# Fitting a minibinder to 5-formyltetrahydrofolate cyclo-ligase

The starting design is a 74-residue, four-helix minibinder that lies across a helix and several loops of a bacterial 5-formyltetrahydrofolate cyclo-ligase.

Target sequence: MTDRRSLRRRMRQARRALSPRQRQQLAEAVDRRLHRHKLFYASRHIAAYLAVDGEVDATPLMQRAWAMGKILYLPVLLPCGENRLWFAPYRPGDKLVPNRFGILEPARAAHTRVSPHRLDLVLAPLVAFDNQGNRLGMGGGFYDRSFAYLARHRSYRRPRLLGLAYEFQRQPQLDHQPWDVPLAGVATEARISLFDFNTTSKLGRE

Starting binder: MIAFTEAFFKRFLGLSPEDAREFLRYYRDYEEYEDENDTDDEEVIQEFLSRARSRFPQVSSEKFEIYTEMLKNY

The two are predicted to dock like this:
């Protein structure tokens, strides 16, 4: 039985069951794999996220991005009612403030935020994923709405969406919707998986 | 990226710190029931929402409706 709501619940519970030590070890394993991969080291403008509710902790990757001189961003909500994301630069020591949903954003986001097309790579948290690049997020559709132009306008090549997940979140196959923006790949503690049709089709645009 | 935390209930629903902690308790009890019974029956969600709306009448209908929609997709 692969009802999406039931799957979300089971995956969230599995994430929450990880101890702080397990989360740290798994986050470090993802960092070790990903920072040596060209998707990460070749990207200059990288969006990450602040992990909540047992999501893969992106902090090691954020620290590495800063050490490598990359420009790091965090998602920020636009003030209108669309529930769409833009992205604001995030530097060491920047003050964070909660948005209307209690999610931390850089305090100066209103003056510094940029649209998603300015990014090279977006690291995104997942609830589940499959080997075709389909994903299951938190719901609400923030990433799908923010990156919908990638699905509709094949001339846009950036950013590439890379999921950060635990290996247990891999599913045999997920149902997908016409508006879902697929992943270019997923990094887990066990491997980096690339979904060639997304990467190849965007690079080989007709 | 969205999680139903004390901060979420405080900021989005406009609850005091004490009421946000209590709302979180109502929500966690509902989550635990679904997990222990391996269910996502609509009646269970509606029972939680009814109890929460009754206990926290200060939450506007508009915000409660948005929360309800977020919960059903969570």
């Amino acid at each position: 039985m692969t009802d999406r709501r039931s799957l979300r619940r089971r995956m969230r519970q599995a994430r929450r069951a990880l101890s702080p030590r397990q989360r740290q070890q798994l986050a470090e394993a993802v960092d070790r794999r990903l920072h040596r991969h060209k998707l990460f080291y070749a990207s200059r403008h990288i969006a990450a996220y602040l992990a909540v509710d047992g999501e893969v902790d992106a902090t090691p990757l954020m620290q590495r991005a800063w050490a490598m001189g990359k420009i790091l961003y965090l998602p920020v909500l636009l003030p209108c009612g669309e529930n769409r994301l833009w992205f604001a630069p995030y530097r060491p020591g920047d003050k964070l403030v909660p948005n209307r949903f209690g999610i931390l954003e850089p305090a100066r986001a209103a003056h510094t935020r940029v649209s998603p097309h300015r990014l090279d790579l977006v690291l995104a948290p997942l609830v589940a994923f499959d080997n075709q690049g389909n994903r299951l997020g938190m719901g609400g559709g923030f990433y799908d709405r923010s990156f919908a132009y990638l699905a509709r306008h094949r001339s846009y090549r950036r950013p590439r969406l890379l999921g950060l997940a635990y290996e247990f979140q891999r599913q045999p196959q997920l149902d997908h919707q016409p508006w879902d923006v697929p992943l270019a790949g997923v990094a887990t503690e066990a491997r980096i998986s690339l979904f060639d049709f997304n990467t190849t089709s965007k690079l080989g645009r007709e | 990226m969205i999680a139903f935390t004390e901060a979420f209930f405080k900021r989005f629903l406009g609850l005091s710190p004490e009421d946000a902690r209590e709302f979180l308790r109502y929500y966690r009890d509902y989550e635990e029931y679904e997990d222990e019974n391996d269910t996502d029956d609509e009646e269970v969600i509606q029972e939680f929402l009814s109890r929460a709306r009754s206990r926290f009448p200060q939450v506007s209908s508009e915000k409660f409706e948005i929360y309800t929609e977020m919960l059903k997709n969570y």

The binder's M1 and I2 sit among the target's L85, F101, I103 and F142, while its first helix follows the target loop around P98 and F101. Acidic residues in and after its second helix face the target's R5, R9 and R16, and its last residue, Y74, rests on target R12 and M138.

All structures are computed, and computation rather than measurement decides whether a replacement strengthens, weakens or maintains binding. Each step modifies the best design so far, called the reference, and is compared with it.

## 1. R28M, D40L and I45E

What happens when the binder takes R28M, D40L and I45E together?

It ranks lower, and the starting design remains the reference. Originally, binder R28 in helix 2 lies near the like-charged target R16, loop residue D40 hydrogen-bonds to the backbone of target S6, and I45 in helix 3 leans on target R5. The variant cannot be placed reliably on the target, so no new contacts are available to explain the drop.

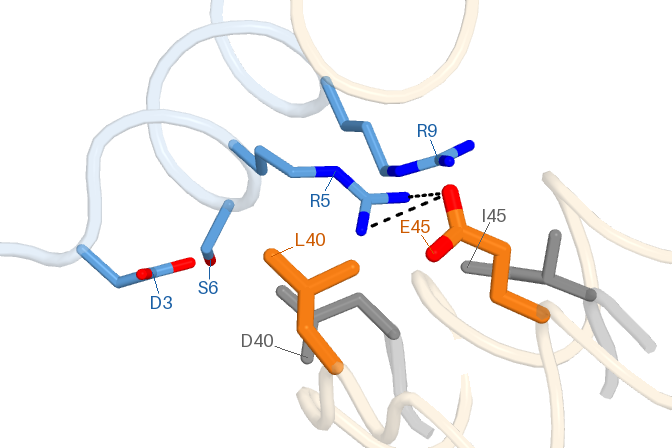
D40L and I45E are shown near target D3, R5, S6 and R9, with old side chains in gray, new ones in orange and target residues in blue. Dashes in these pictures mark polar contacts in a single prediction; the discussion ignores those that don't recur across predictions.

## 2. R11Y

How does R11Y, in the binder's first helix, affect the design?

The design ranks far higher and becomes the reference. Arginine touches target P98, whereas tyrosine covers both P98 and G102. A flat ring plausibly suits this surface, where proline offers nonpolar carbons and glycine leaves the backbone exposed. Other contacts shift too: binder R28 gains a salt bridge to target D53, and binder Y74 loses its backbone hydrogen bond to target R12. As the only replacement, R11Y earns the credit.

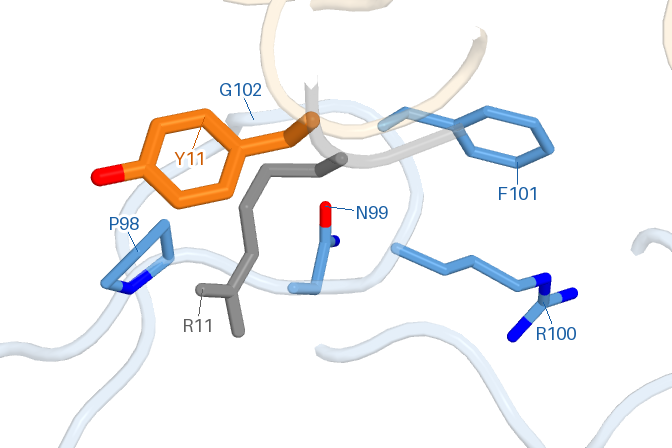
R11Y is shown beside the target loop from P98 to G102.

## 3. I2L and E34Q

With Y11 in place, what follows from I2L and E34Q?

The pair ranks higher, and both are carried forward. In the binder's opening loop, L2 keeps contact with target F101 and F142 but not, in this model, I103. In helix 2, Q34 gives up glutamate's salt bridges to target R5 and R9, yet still lies against R9 and keeps its backbone hydrogen bond. These contacts do not explain the gain, and neither replacement can be credited alone.

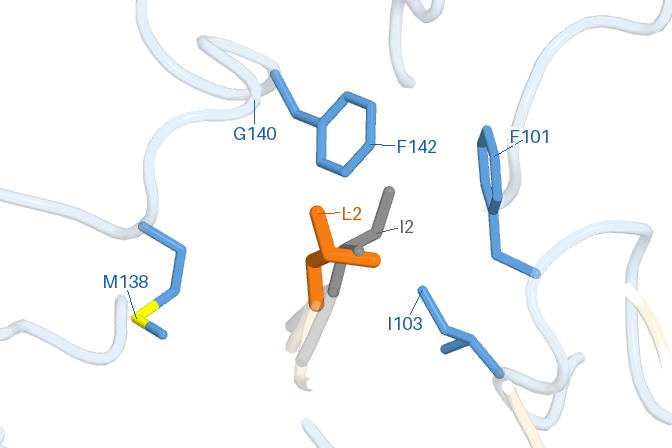
I2L is shown with target F101, I103, M138 and F142.

## 4. A7S, D41S and I66E

Where do A7S, D41S and I66E leave the binder?

It ranks higher, giving a new reference with all three. In helix 1, A7 simply touches target G102, while serine adds a hydrogen bond to that residue's backbone. Binder positions 41, in a loop, and 66, in helix 4, have no lasting target contact before or after. The small hydroxyl is the most visible explanation, although the other replacements may act indirectly.

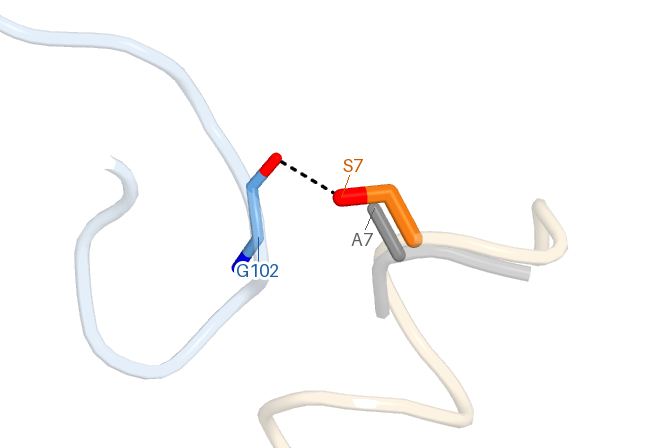
A7S is shown next to target G102.

## 5. Y11R and E31Q

Suppose Y11R is paired with E31Q. How does the variant compare?

It ranks lower, so the reference stands. Binder R11 touches target P98 and hydrogen-bonds to its backbone but leaves G102, and binder S7 loses its hydrogen bond there. In helix 2, E31 forms salt bridges to target R12 and R16, whereas neutral Q31 only grazes R16. Losing either the ring or the charge could account for the decline.

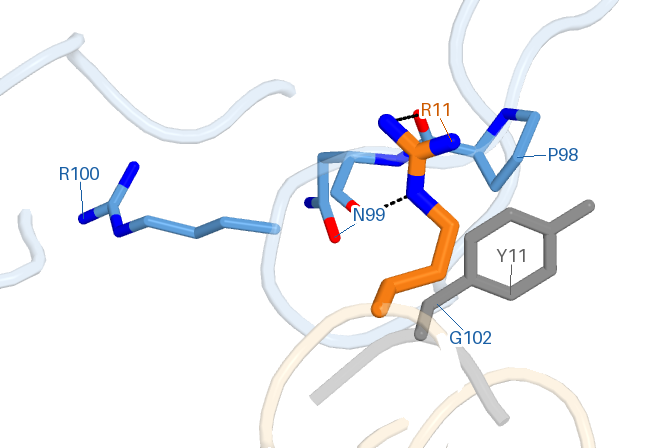
Y11R is shown with target P98, N99, R100 and G102.

## 6. M1R, Y11M and F12Y

What is the combined effect of M1R, Y11M and F12Y?

The combination ranks lower and is set aside. Binder M1 nestles among target P75, L85, I103, F142 and Y143, a largely nonpolar pocket. Arginine leaves those partners, forming a salt bridge with target E55 and a hydrogen bond to the L50 backbone. Binder M11 still reaches target P98 and G102, and Y12 keeps phenylalanine's contacts. The vacated pocket and the missing ring at position 11 are both plausible costs.

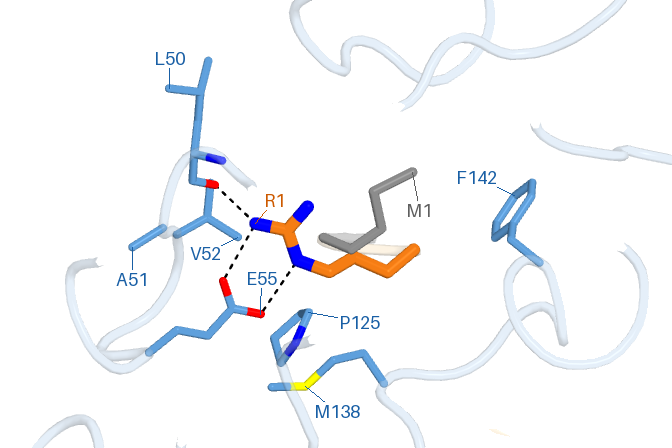
M1R is shown among target L50, E55, P125, M138 and F142.

## 7. Y11R and Q34E

What if Y11R and Q34E restore the starting residues at those positions?

This version ranks far lower, and neither is kept. Binder R11 again loses target G102, this time bonding to the N99 backbone, and the hydrogen bond from binder S7 disappears again. Binder E34 recovers a salt bridge to target R5. Given step 2, removing tyrosine is probably a major part of the loss.

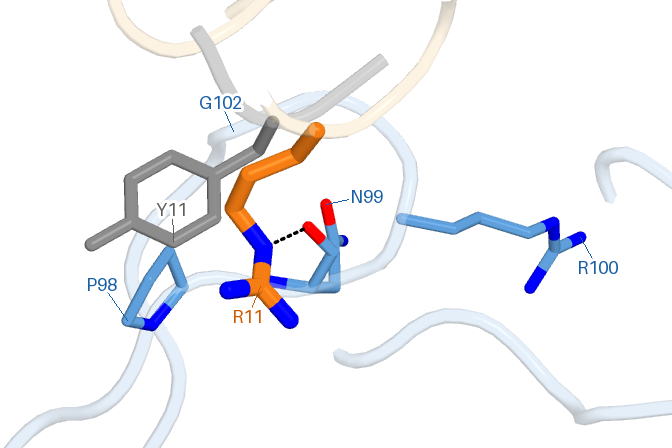
Y11R is shown against target loop residues P98, N99, R100 and G102.

## 8. R28K, D38L and D40H

How does the binder fare with R28K, D38L and D40H?

It ranks lower, leaving the reference unchanged. Binder loop residues D38 and D40 both form salt bridges with target R9. L38 has no steady partner, while H40 touches R9 and makes a hydrogen bond instead. Binder K28 also lacks arginine's salt bridge to target D53, yet stays near the positive R16. Weaker charge pairing is a reasonable inference for the group.

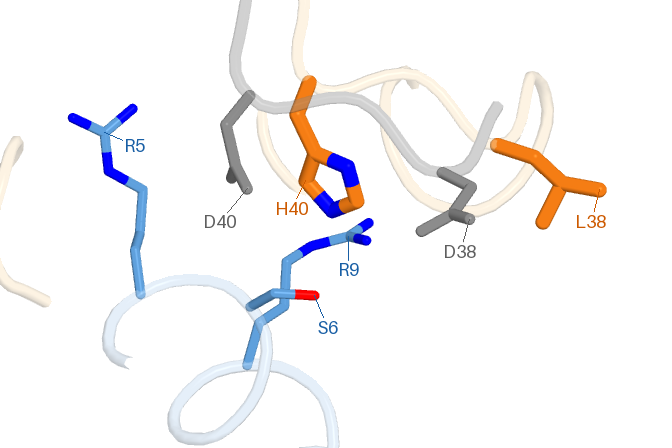
D40H and D38L are shown near target R5, S6 and R9.

## 9. S7E, Y11N and Q34E

Where does a design with S7E, Y11N and Q34E rank?

Far lower than the reference, which is retained. Binder E7 only brushes target F101 and G102, without serine's hydrogen bond. N11 still touches target P98 and G102, suggesting that reaching them with a small polar group may not substitute for a ring. Binder E34 regains salt bridges to target R5 and R9, but these do not rescue the combination.

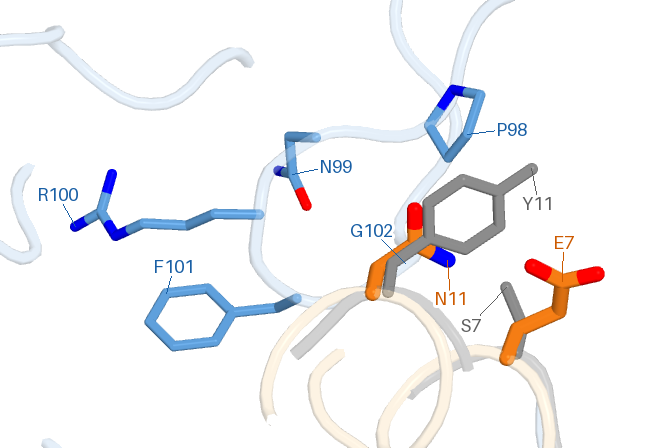
Y11N and S7E are shown along target residues P98 to G102.

## 10. T5N and D29E

What comes of T5N and D29E?

The variant ranks higher and takes over as the reference. Binder loop residue T5 has no persistent target contact, and N5 just reaches target V52. Position 29, in helix 2, has none with either acid. Binder A3 now also touches target V52, and binder D40 touches target S6. A subtle change in seating is possible, but the contacts offer no firm explanation.

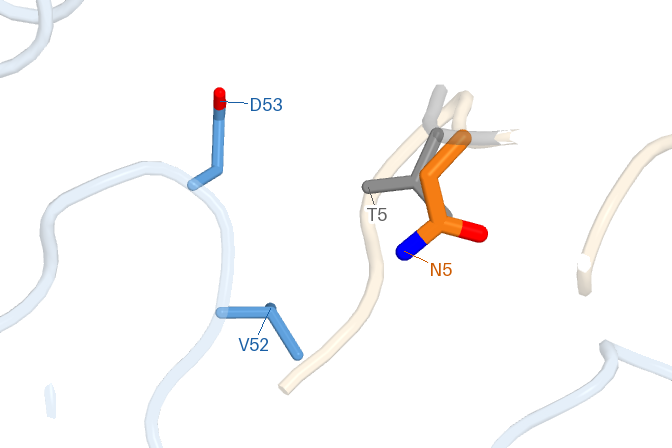
T5N is shown near target V52 and D53.

## 11. A3K

How does A3K alone change the ranking?

The design ranks lower, so alanine stays. In the binder's opening loop, A3 fits against target V52 and D53. Lysine gains a salt bridge to D53 but loses V52, and binder M1 loses contact with target P75 and I103. The longer side chain seems to buy its charge pair at the expense of neighboring packing.

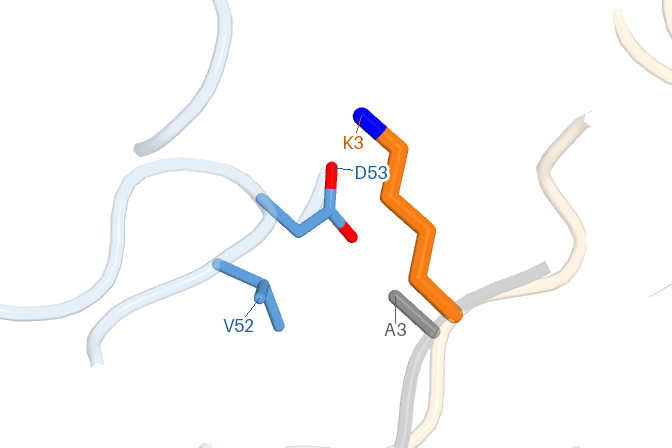
A3K is shown with target V52 and D53.

## 12. R21K

What does R21K, in the binder's second helix, do?

The ranking is about the same, and the reference keeps R21. Neither side chain has a steady contact with the target. An exchange that preserves charge away from the interface would be expected to matter little.

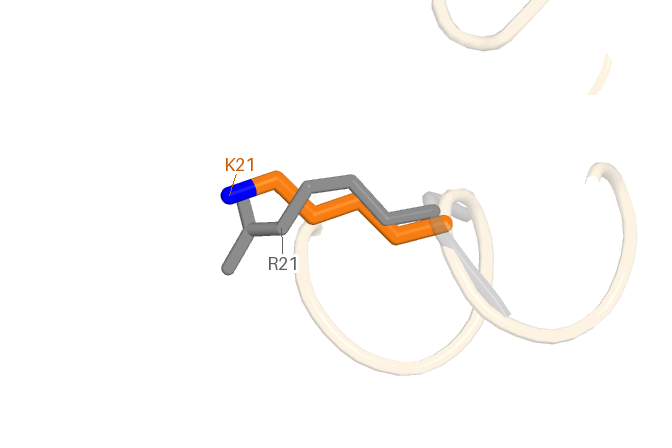
R21K is shown with no target residue close enough to draw.

## 13. M1R, K72R and Y74L

What happens when both ends of the binder change, through M1R, K72R and Y74L?

The result ranks far lower and is dropped. As in step 6, binder R1 trades the nonpolar pocket for target E55 and the L50 backbone. Binder L74 touches target G139 in place of tyrosine's partners, R12 and M138. Position 72, in helix 4, keeps its backbone hydrogen bond to target R5, so the terminal replacements are the likelier causes.

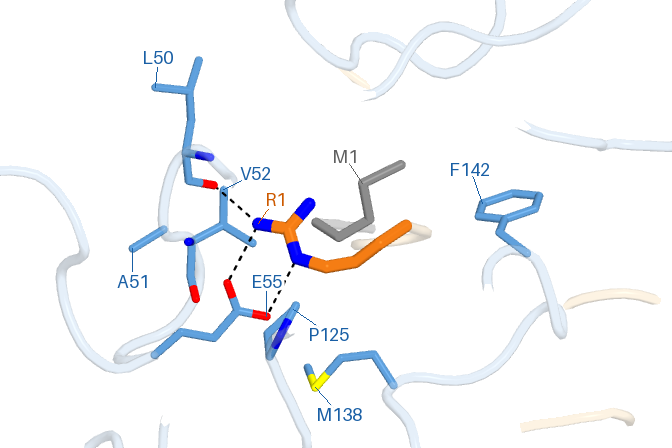
M1R is shown with target L50, V52, E55, P125, M138 and F142.

## 14. N73S and Y74W

How do N73S and Y74W compare with the reference?

They rank about level with it and are not adopted. Binder W74 preserves the packing against target R12 and M138, though not the backbone hydrogen bond to R12. At the end of helix 4, S73 makes a backbone hydrogen bond to target R8, which asparagine only skims. The binder's last position appears to tolerate another large aromatic side chain.

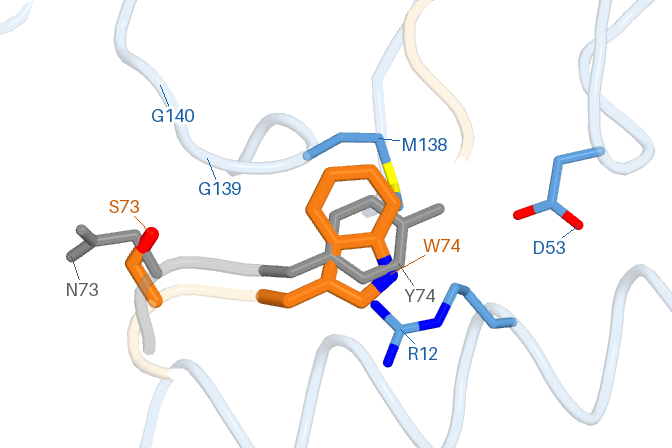
Y74W and N73S are shown near target R12, D53, M138 and G139.

## 15. S7T, F8L and F12D

What results from S7T, F8L and F12D, all in the binder's first helix?

The design ranks far lower, and the reference holds. In the reference, binder F8 and F12 both press against target F101, while S7 bonds to the target's G102 backbone. The variant has no dependable modelled position, so its contacts are unknown. Removing both rings and introducing a charge beside a nonpolar partner may disrupt this patch.

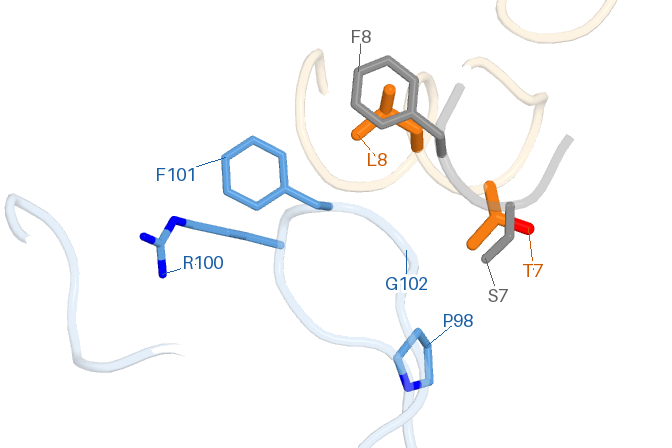
F8L and S7T are shown with target P98, R100, F101 and G102.

## 16. M1K, L2V and D40S

How does the design respond to M1K, L2V and D40S?

It ranks far lower, and none of these is kept. Like arginine, binder K1 pairs with target E55 and abandons methionine's pocket. The shorter V2 holds target F101 and F142 but misses I103, which L2 reaches in the current reference. Binder S40 offers target R9 a hydrogen bond in place of a salt bridge. Any of these losses could contribute.

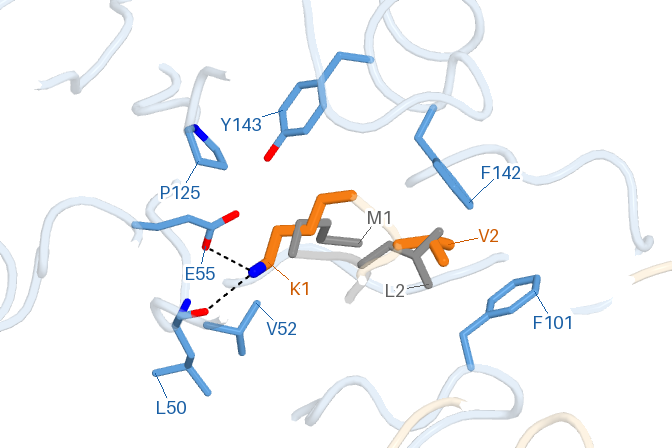
M1K and L2V are shown among target L50, E55, F101, F142 and Y143.

## The resulting design and what the target favors

The best design is the reference established in step 10, which ranks far higher than the start and has a confidently predicted interface. It carries I2L, T5N, A7S, R11Y, D29E, E34Q, D41S and I66E.

Final binder: MLAFNESFFKYFLGLSPEDAREFLRYYREYEEYQDENDTDSEEVIQEFLSRARSRFPQVSSEKFEEYTEMLKNY

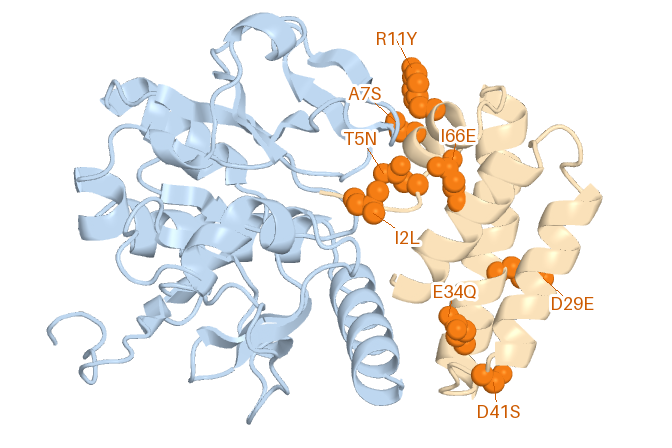
The final complex is shown with the target in pale blue, the binder in pale orange and side chains that differ from the start as orange spheres.

The predictions favor nonpolar packing around the target's F101 loop and the neighboring pocket. Tyrosine at binder position 11, covering target P98 and G102, has the clearest support. Evidence from combined replacements points to methionine at 1, leucine at 2, a small hydrogen-bonding serine at 7, and aromatic rings at 8 and 12 against target F101. Position 3 does better with alanine than lysine, and position 74 suits a large ring against target R12 and M138.

Along the target's arginine-rich helix, the predictions favor acids at binder positions 31, 38 and 40, with the unvaried D35 also forming salt bridges. Neutral glutamine serves at 34.

The changes to avoid, by these predictions, are stripping those acids, removing the rings from the first helix, and placing long positive side chains at binder positions 1 or 3. At those two positions, every variant that gains a salt bridge also gives up nonpolar contacts and ranks lower.